# Editing a nanobody against a Paenibacillus XRE family regulator

The starting design was a 118-residue nanobody, modelled against a largely helical patch of an XRE family transcriptional regulator from Paenibacillus.

Target sequence: MNKVNKYRFYESIGLRELRRSRGLSVEAAALLIGIKEDQLCRYEENPSDTPVSLALRIASVLNCDYDLITFAEK

Starting nanobody: QVQLQESGGGLVQAGGSLRLSCAGSGRTSSIEVMAWFRQAPGKEREFVSSIKWDSGRTVYRDSVKGRFTIARDNAANAVYLQMNSLKPEDTAVYYCAAWLPYEPPGYWGQGTQVTVSS

Here is the predicted structure of the unmutated complex.
Amino acid sequence: MNKVNKYRFYESIGLRELRRSRGLSVEAAALLIGIKEDQLCRYEENPSDTPVSLALRIASVLNCDYDLITFAEK
Amino acid sequence: QVQLQESGGGLVQAGGSLRLSCAGSGRTSSIEVMAWFRQAPGKEREFVSSIKWDSGRTVYRDSVKGRFTIARDNAANAVYLQMNSLKPEDTAVYYCAAWLPYEPPGYWGQGTQVTVSS
């Protein structure tokens, strides 16, 4: 499967930026993801700390392919 | 596996009300959280409201607070969205979604159209 969108094949979006674009507060996102608000804030500040299964859940909640979200760096 | 079916959409005048329903079937006893999202043509899908299944805790996007109410019926494995004081900007396809613990992908319904005319 190609990366999610050919118009954005070589681009990625930060976790915080994506969450905001979906109209999600930290509270709303954390509740949907199933983590505490301060945990989500820590992952947004340091996305590389995000466990793989959680990263996949986040991508699902944010309706974005995992490959388009920057989990390896800020 | 969980299947979700939305209903209750339709055409309504501004200031009017609609109640959306989302019925779950399949492996619904494990649902952790359910939510409503919406998508207008040419726009990103956006969050509307959510409810945590065990606690009943609710969250709403700011623009619908005080107008929309999410509620659950554990016995029916269903969630409802009461939409009052509807505005033309509420026009969208409304999607029901559910997430289960330890399952990264969410389950989504097919959507129900809500159209608010001025």

Residues are numbered sequentially along each chain, not by an antibody scheme. Binder V33, F37, F47, S50 and W99 gathered around target L32, while CDR2 lay across target E27, A28 and L31. CDR3 covered the target helix running from S53 to V61, and binder E32 and E44 formed salt bridges with target R57 and R22, respectively.

All structures and outcomes described here reflect how a predictive model saw the interface, and none was measured at the bench. Each candidate was made from the baseline, the best design up to that point, and compared with it.

## K52S

Binder K52, in CDR2, rested against target L31 and was shortened to serine. Predicted binding was far weaker, and the candidate could not be placed reliably on the target. Serine probably lacked the reach with which lysine's hydrocarbon stem had covered the leucine.

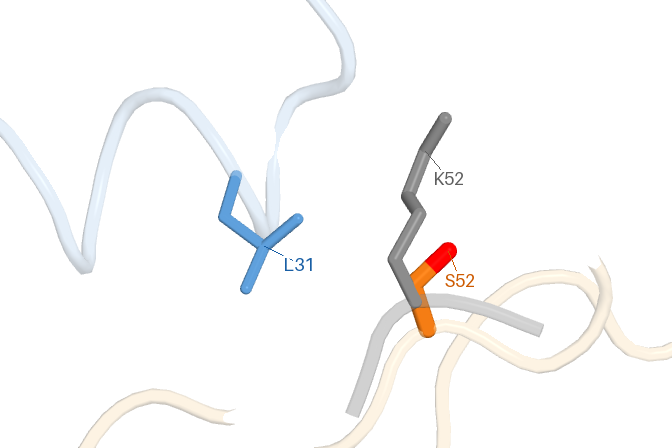
K52S beside target L31, with the old side chain in gray, the new one in orange and the target in blue. Here and below, any dashes link polar atoms that lie close in one sampled model; the text goes by what most predictions agree on, which may be fewer bonds.

## P104V

Valine replaced the CDR3 proline that lay against target S53, L56 and R57. The edit was computed to be unfavorable. Of those partners, valine kept only L56, although its backbone hydrogen-bonded to target S60 and that of binder E103 to target R57. These bonds apparently did not make up for the fit or rigidity of the proline ring.

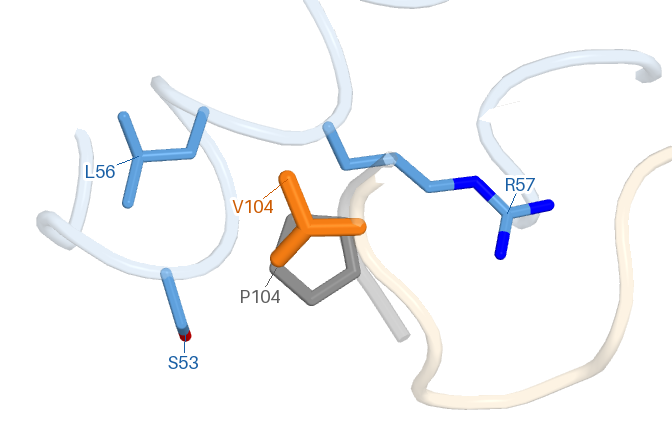
P104V with target S53, L56 and R57.

## V33I

In CDR1, binder V33 touched target L32, and the change to isoleucine lengthened it by one carbon. This candidate was expected to be a much weaker binder. No dependable pose emerged, suggesting that the space around the leucine had little room for extra bulk at this position.

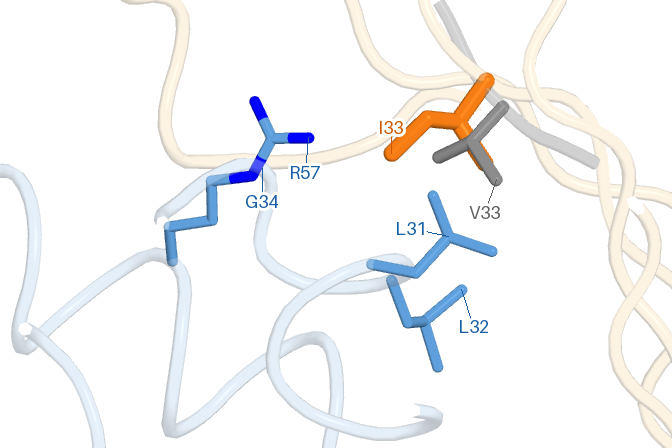
V33I near target L31, L32, G34 and R57.

## R57Y

The binder's own R57, in CDR2, lay against target E27 and L31 and formed salt bridges with target E27 and E37. With tyrosine in its place, predicted binding was stronger, and the candidate became the baseline.

Tyrosine hydrogen-bonded to target E27 and kept the contact with L31, while binder S50 eased away from target L32. An aromatic ring tipped with a hydroxyl may have suited the adjoining leucine and glutamate well enough to outweigh the salt bridges, which often contribute little when exposed to water.

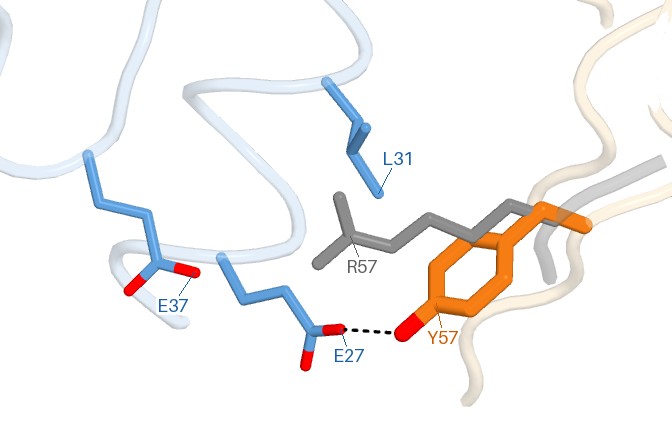
Binder R57Y with target E27, L31 and E37.

## P104E

Binder P104, now in contact with target L56 and R57, was changed to glutamate. The change was computed to be highly unfavorable and left the binding pose uncertain. Any attraction to the target arginine was presumably outweighed by losing the ring and bringing a charge close to a leucine.

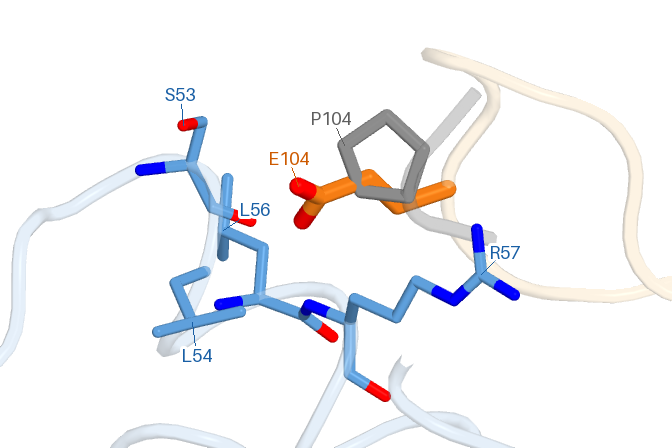
P104E laid onto the earlier design's pose, with target S53, L54, L56 and R57.

## Y57D

Aspartate took the place of binder Y57, which had hydrogen-bonded to target E27 and leaned on L31. Predicted binding became much weaker. The short side chain only grazed target L31, and its negative charge was probably repelled by target E27.

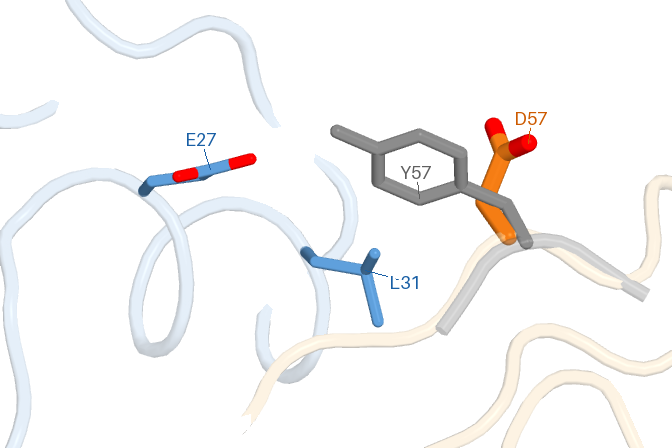
Y57D with target E27 and L31.

## Y57L

The same tyrosine, spanning target E27 and L31, was next exchanged for leucine. The result was expected to be a far weaker binder, and its position on the target was unresolved. Leucine's side chain cannot hydrogen-bond to glutamate, so hydrophobic character alone seemed insufficient here.

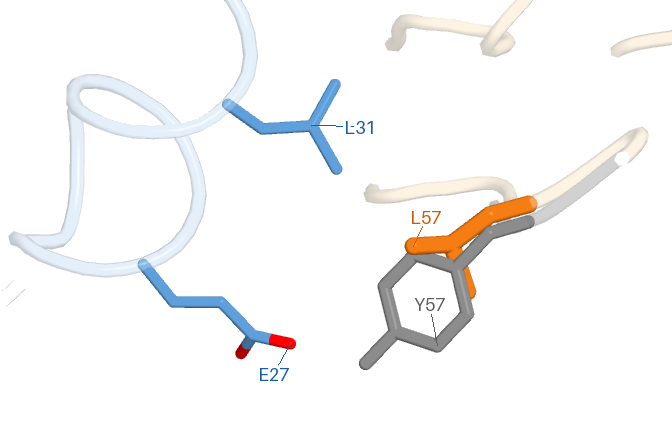
Y57L beside target E27 and L31.

## Y57G

Glycine removed the side chain through which binder Y57 met target E27 and L31. This edit was computed to be strongly unfavorable. No convincing complex was obtained, plausibly because nothing remained at this position to reach either residue and CDR2 had become more flexible.

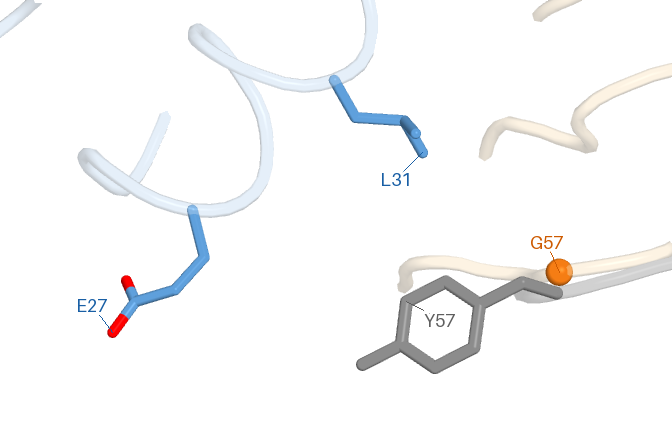
Y57G near target E27 and L31.

## L100D

Binder L100, in CDR3, hydrogen-bonded through its backbone to target R57 and was replaced by aspartate. Predicted binding was far weaker, with no trustworthy pose. A backbone contact does not readily explain this sensitivity, although a charged side chain may have disturbed the shape of the loop.

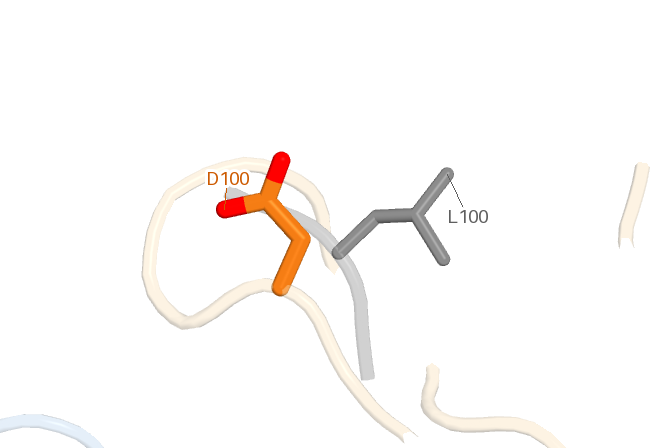
L100D, with no target residue close enough to be drawn.

## V59R

Arginine was introduced at binder V59, a CDR2 residue seated on target E27 and A28. A much weaker binder was expected from this edit, and the model settled on no reliable arrangement. Although arginine can pair with glutamate, it was probably too long for a site occupied by a compact valine.

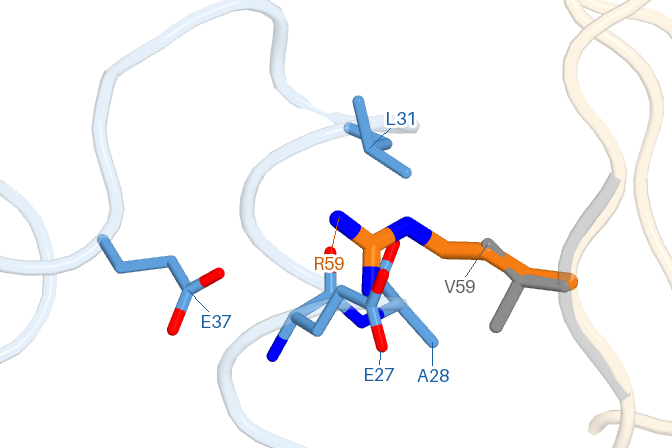
V59R laid onto the earlier design's pose, with target E27, A28, L31 and E37.

## S50M

Binder S50, in CDR2, only brushed target L32 in the baseline. Its replacement by methionine was computed to be favorable and was carried forward alongside R57Y. Methionine lay against both L31 and L32 of the target, and its flexible, nonpolar chain likely filled space that serine had left open.

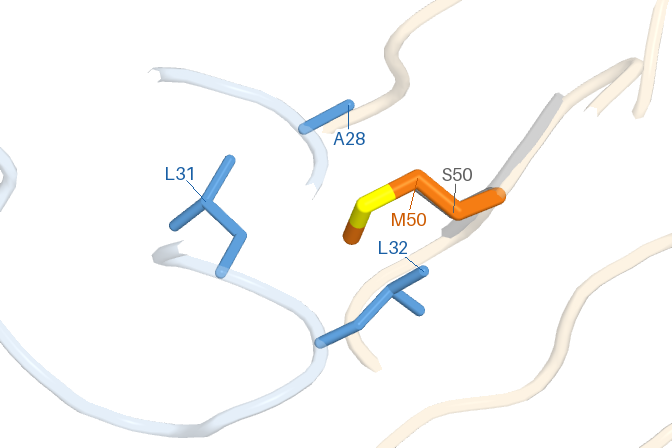
S50M with target A28, L31 and L32.

## M50I/P104V

This candidate put isoleucine at binder M50, which touched target L31 and L32, and valine at binder P104, which touched target L56 and R57. Together they made predicted binding much weaker.

Isoleucine contacted target A28 as well as both leucines, and binder K52 settled against target L31. Valine again kept target L56 and gained a backbone hydrogen bond to S60, but no longer lay against target R57. P104V had been unfavorable alone and probably contributed, whereas the effect of M50I could not be separated.

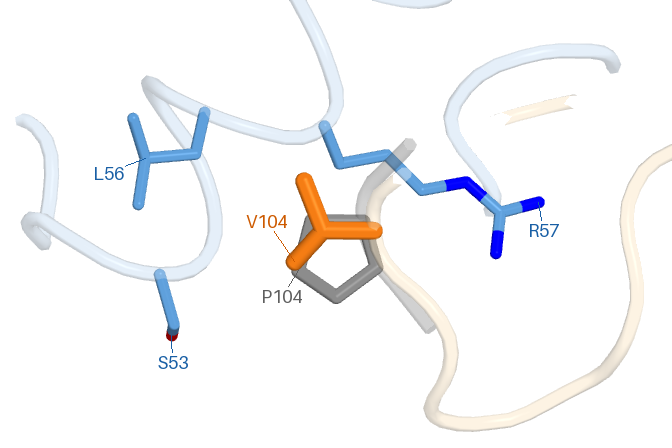
The P104V edit of this pair, with target S53, L56 and R57.

## Y57Q/V59I

In CDR2, glutamine replaced binder Y57, the partner of target E27 and L31, while isoleucine replaced binder V59, which sat on target E27 and A28. The candidate was expected to be a weaker binder.

Isoleucine retained valine's contacts and also reached target L31, but glutamine scarcely met either of tyrosine's partners. Loss of the tyrosine was the likelier cause, given the earlier edits at that position, though neither change was tested alone.

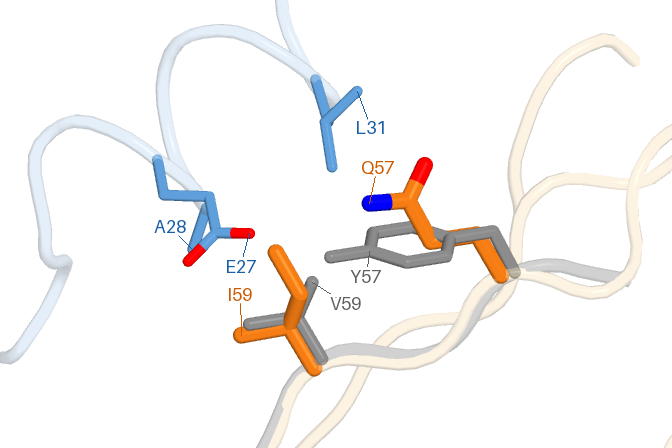
Y57Q/V59I with target E27, A28 and L31.

## V33P

Binder V33, resting on target L32, was changed to proline. Predicted binding was essentially unchanged, and the baseline kept its valine. Proline preserved the leucine contact, perhaps because it is similarly compact. Elsewhere, target R57 lost its salt bridge with binder E32 and gained a hydrogen bond to the backbone of binder E103, changes that may have offset each other.

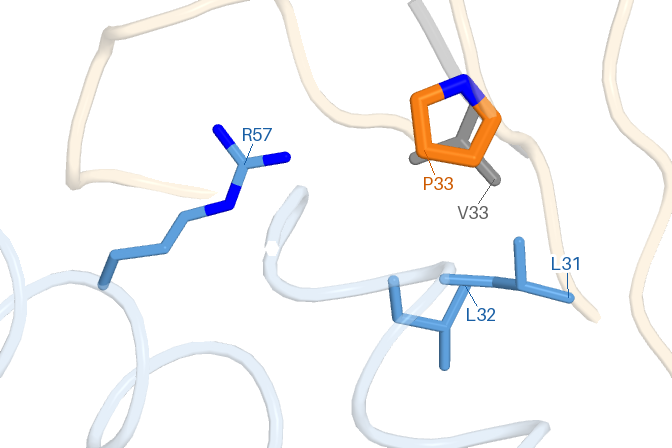
V33P near target L31, L32 and R57.

## P104W

Tryptophan was substituted for binder P104 where it met target L56 and R57. The edit was computed to be very unfavorable, and the nanobody had no well-defined placement. The large indole may have crowded the helix, or, as with valine and glutamate, the loop may have missed proline's constraint.

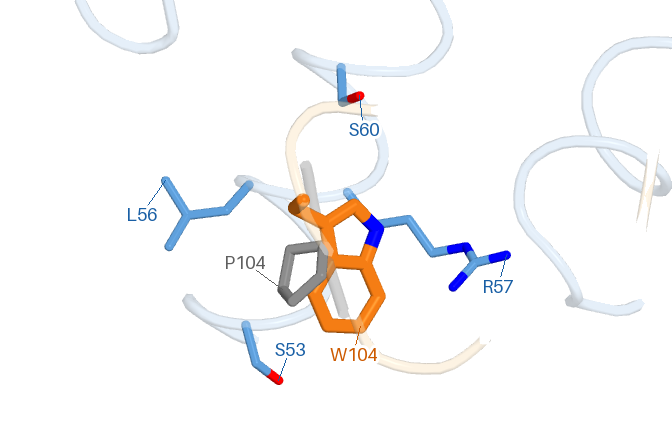
P104W with target S53, L56, R57 and S60.

## L100F/P105R

In CDR3, binder L100, whose backbone bonded to target R57, became phenylalanine, and binder P105, which skimmed target S60, became arginine. Predicted binding was stronger, and both edits entered the baseline.

Binder F100 made only marginal contact with target R57, as did binder R105 with target S60. Target R57 now hydrogen-bonded to the backbone of binder E103 in place of that of residue 100. The direct contacts did not explain the gain. A better loop conformation was one possibility, but neither edit could be credited individually.

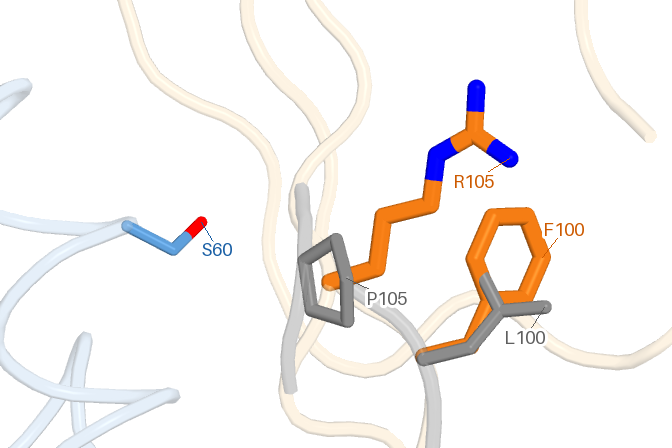
L100F/P105R with target S60.

## A35F

Binder A35, a CDR1 residue just within reach of target L32, was enlarged to phenylalanine. This candidate was expected to bind far more weakly and was not retained. It yielded no credible pose, probably because the ring could not fit among the binder side chains already surrounding the leucine.

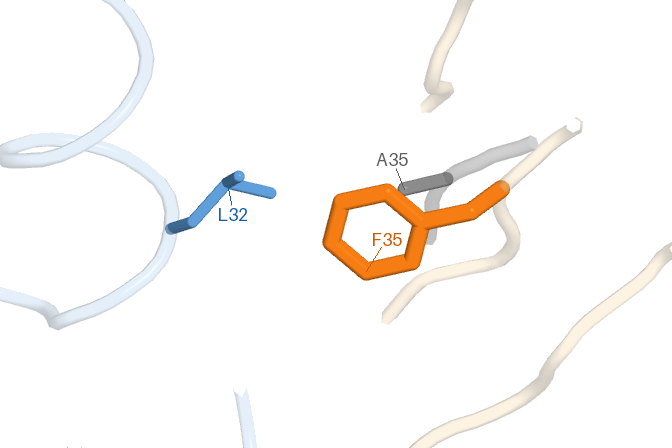
A35F beside target L32.

## S50M/R57Y/L100F/P105R

The best design overall combined S50M, R57Y, L100F and P105R. Its interface was modelled with confidence, and its predicted binding was far stronger than that of the starting nanobody.

Final sequence: QVQLQESGGGLVQAGGSLRLSCAGSGRTSSIEVMAWFRQAPGKEREFVSMIKWDSGYTVYRDSVKGRFTIARDNAANAVYLQMNSLKPEDTAVYYCAAWFPYEPRGYWGQGTQVTVSS

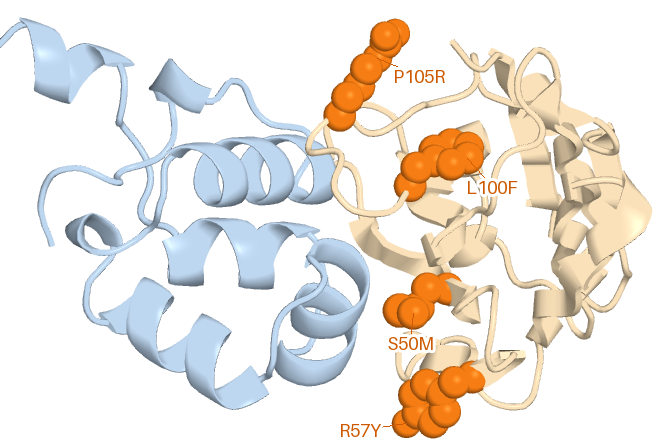
The whole final complex, with the target in pale blue, the binder in pale orange and the side chains that differ from the start as orange spheres.

The predictions favored a close-fitting nonpolar surface around target L31 and L32. On the binder, this meant methionine at 50, the long stem of K52, a compact valine or proline at 33 and a small residue at 35. Beside target E27, they preferred tyrosine at binder position 57, which offered both a ring and a hydrogen bond, with a compact nonpolar residue at 59. Binder F37, F47 and W99 also enclosed target L32, while binder E44 and F47 held target R22, although none of these was varied.

Along the target helix bearing L56, R57 and S60, the predictions favored a CDR3 that kept P104 and offered backbone hydrogen bonds from E103 and G106, with F100 and R105 supported only as a pair. They argued against extra bulk at binder positions 33 and 35, serine at 52, arginine at 59, aspartate at 57 or 100, and every tested replacement of Y57 or P104.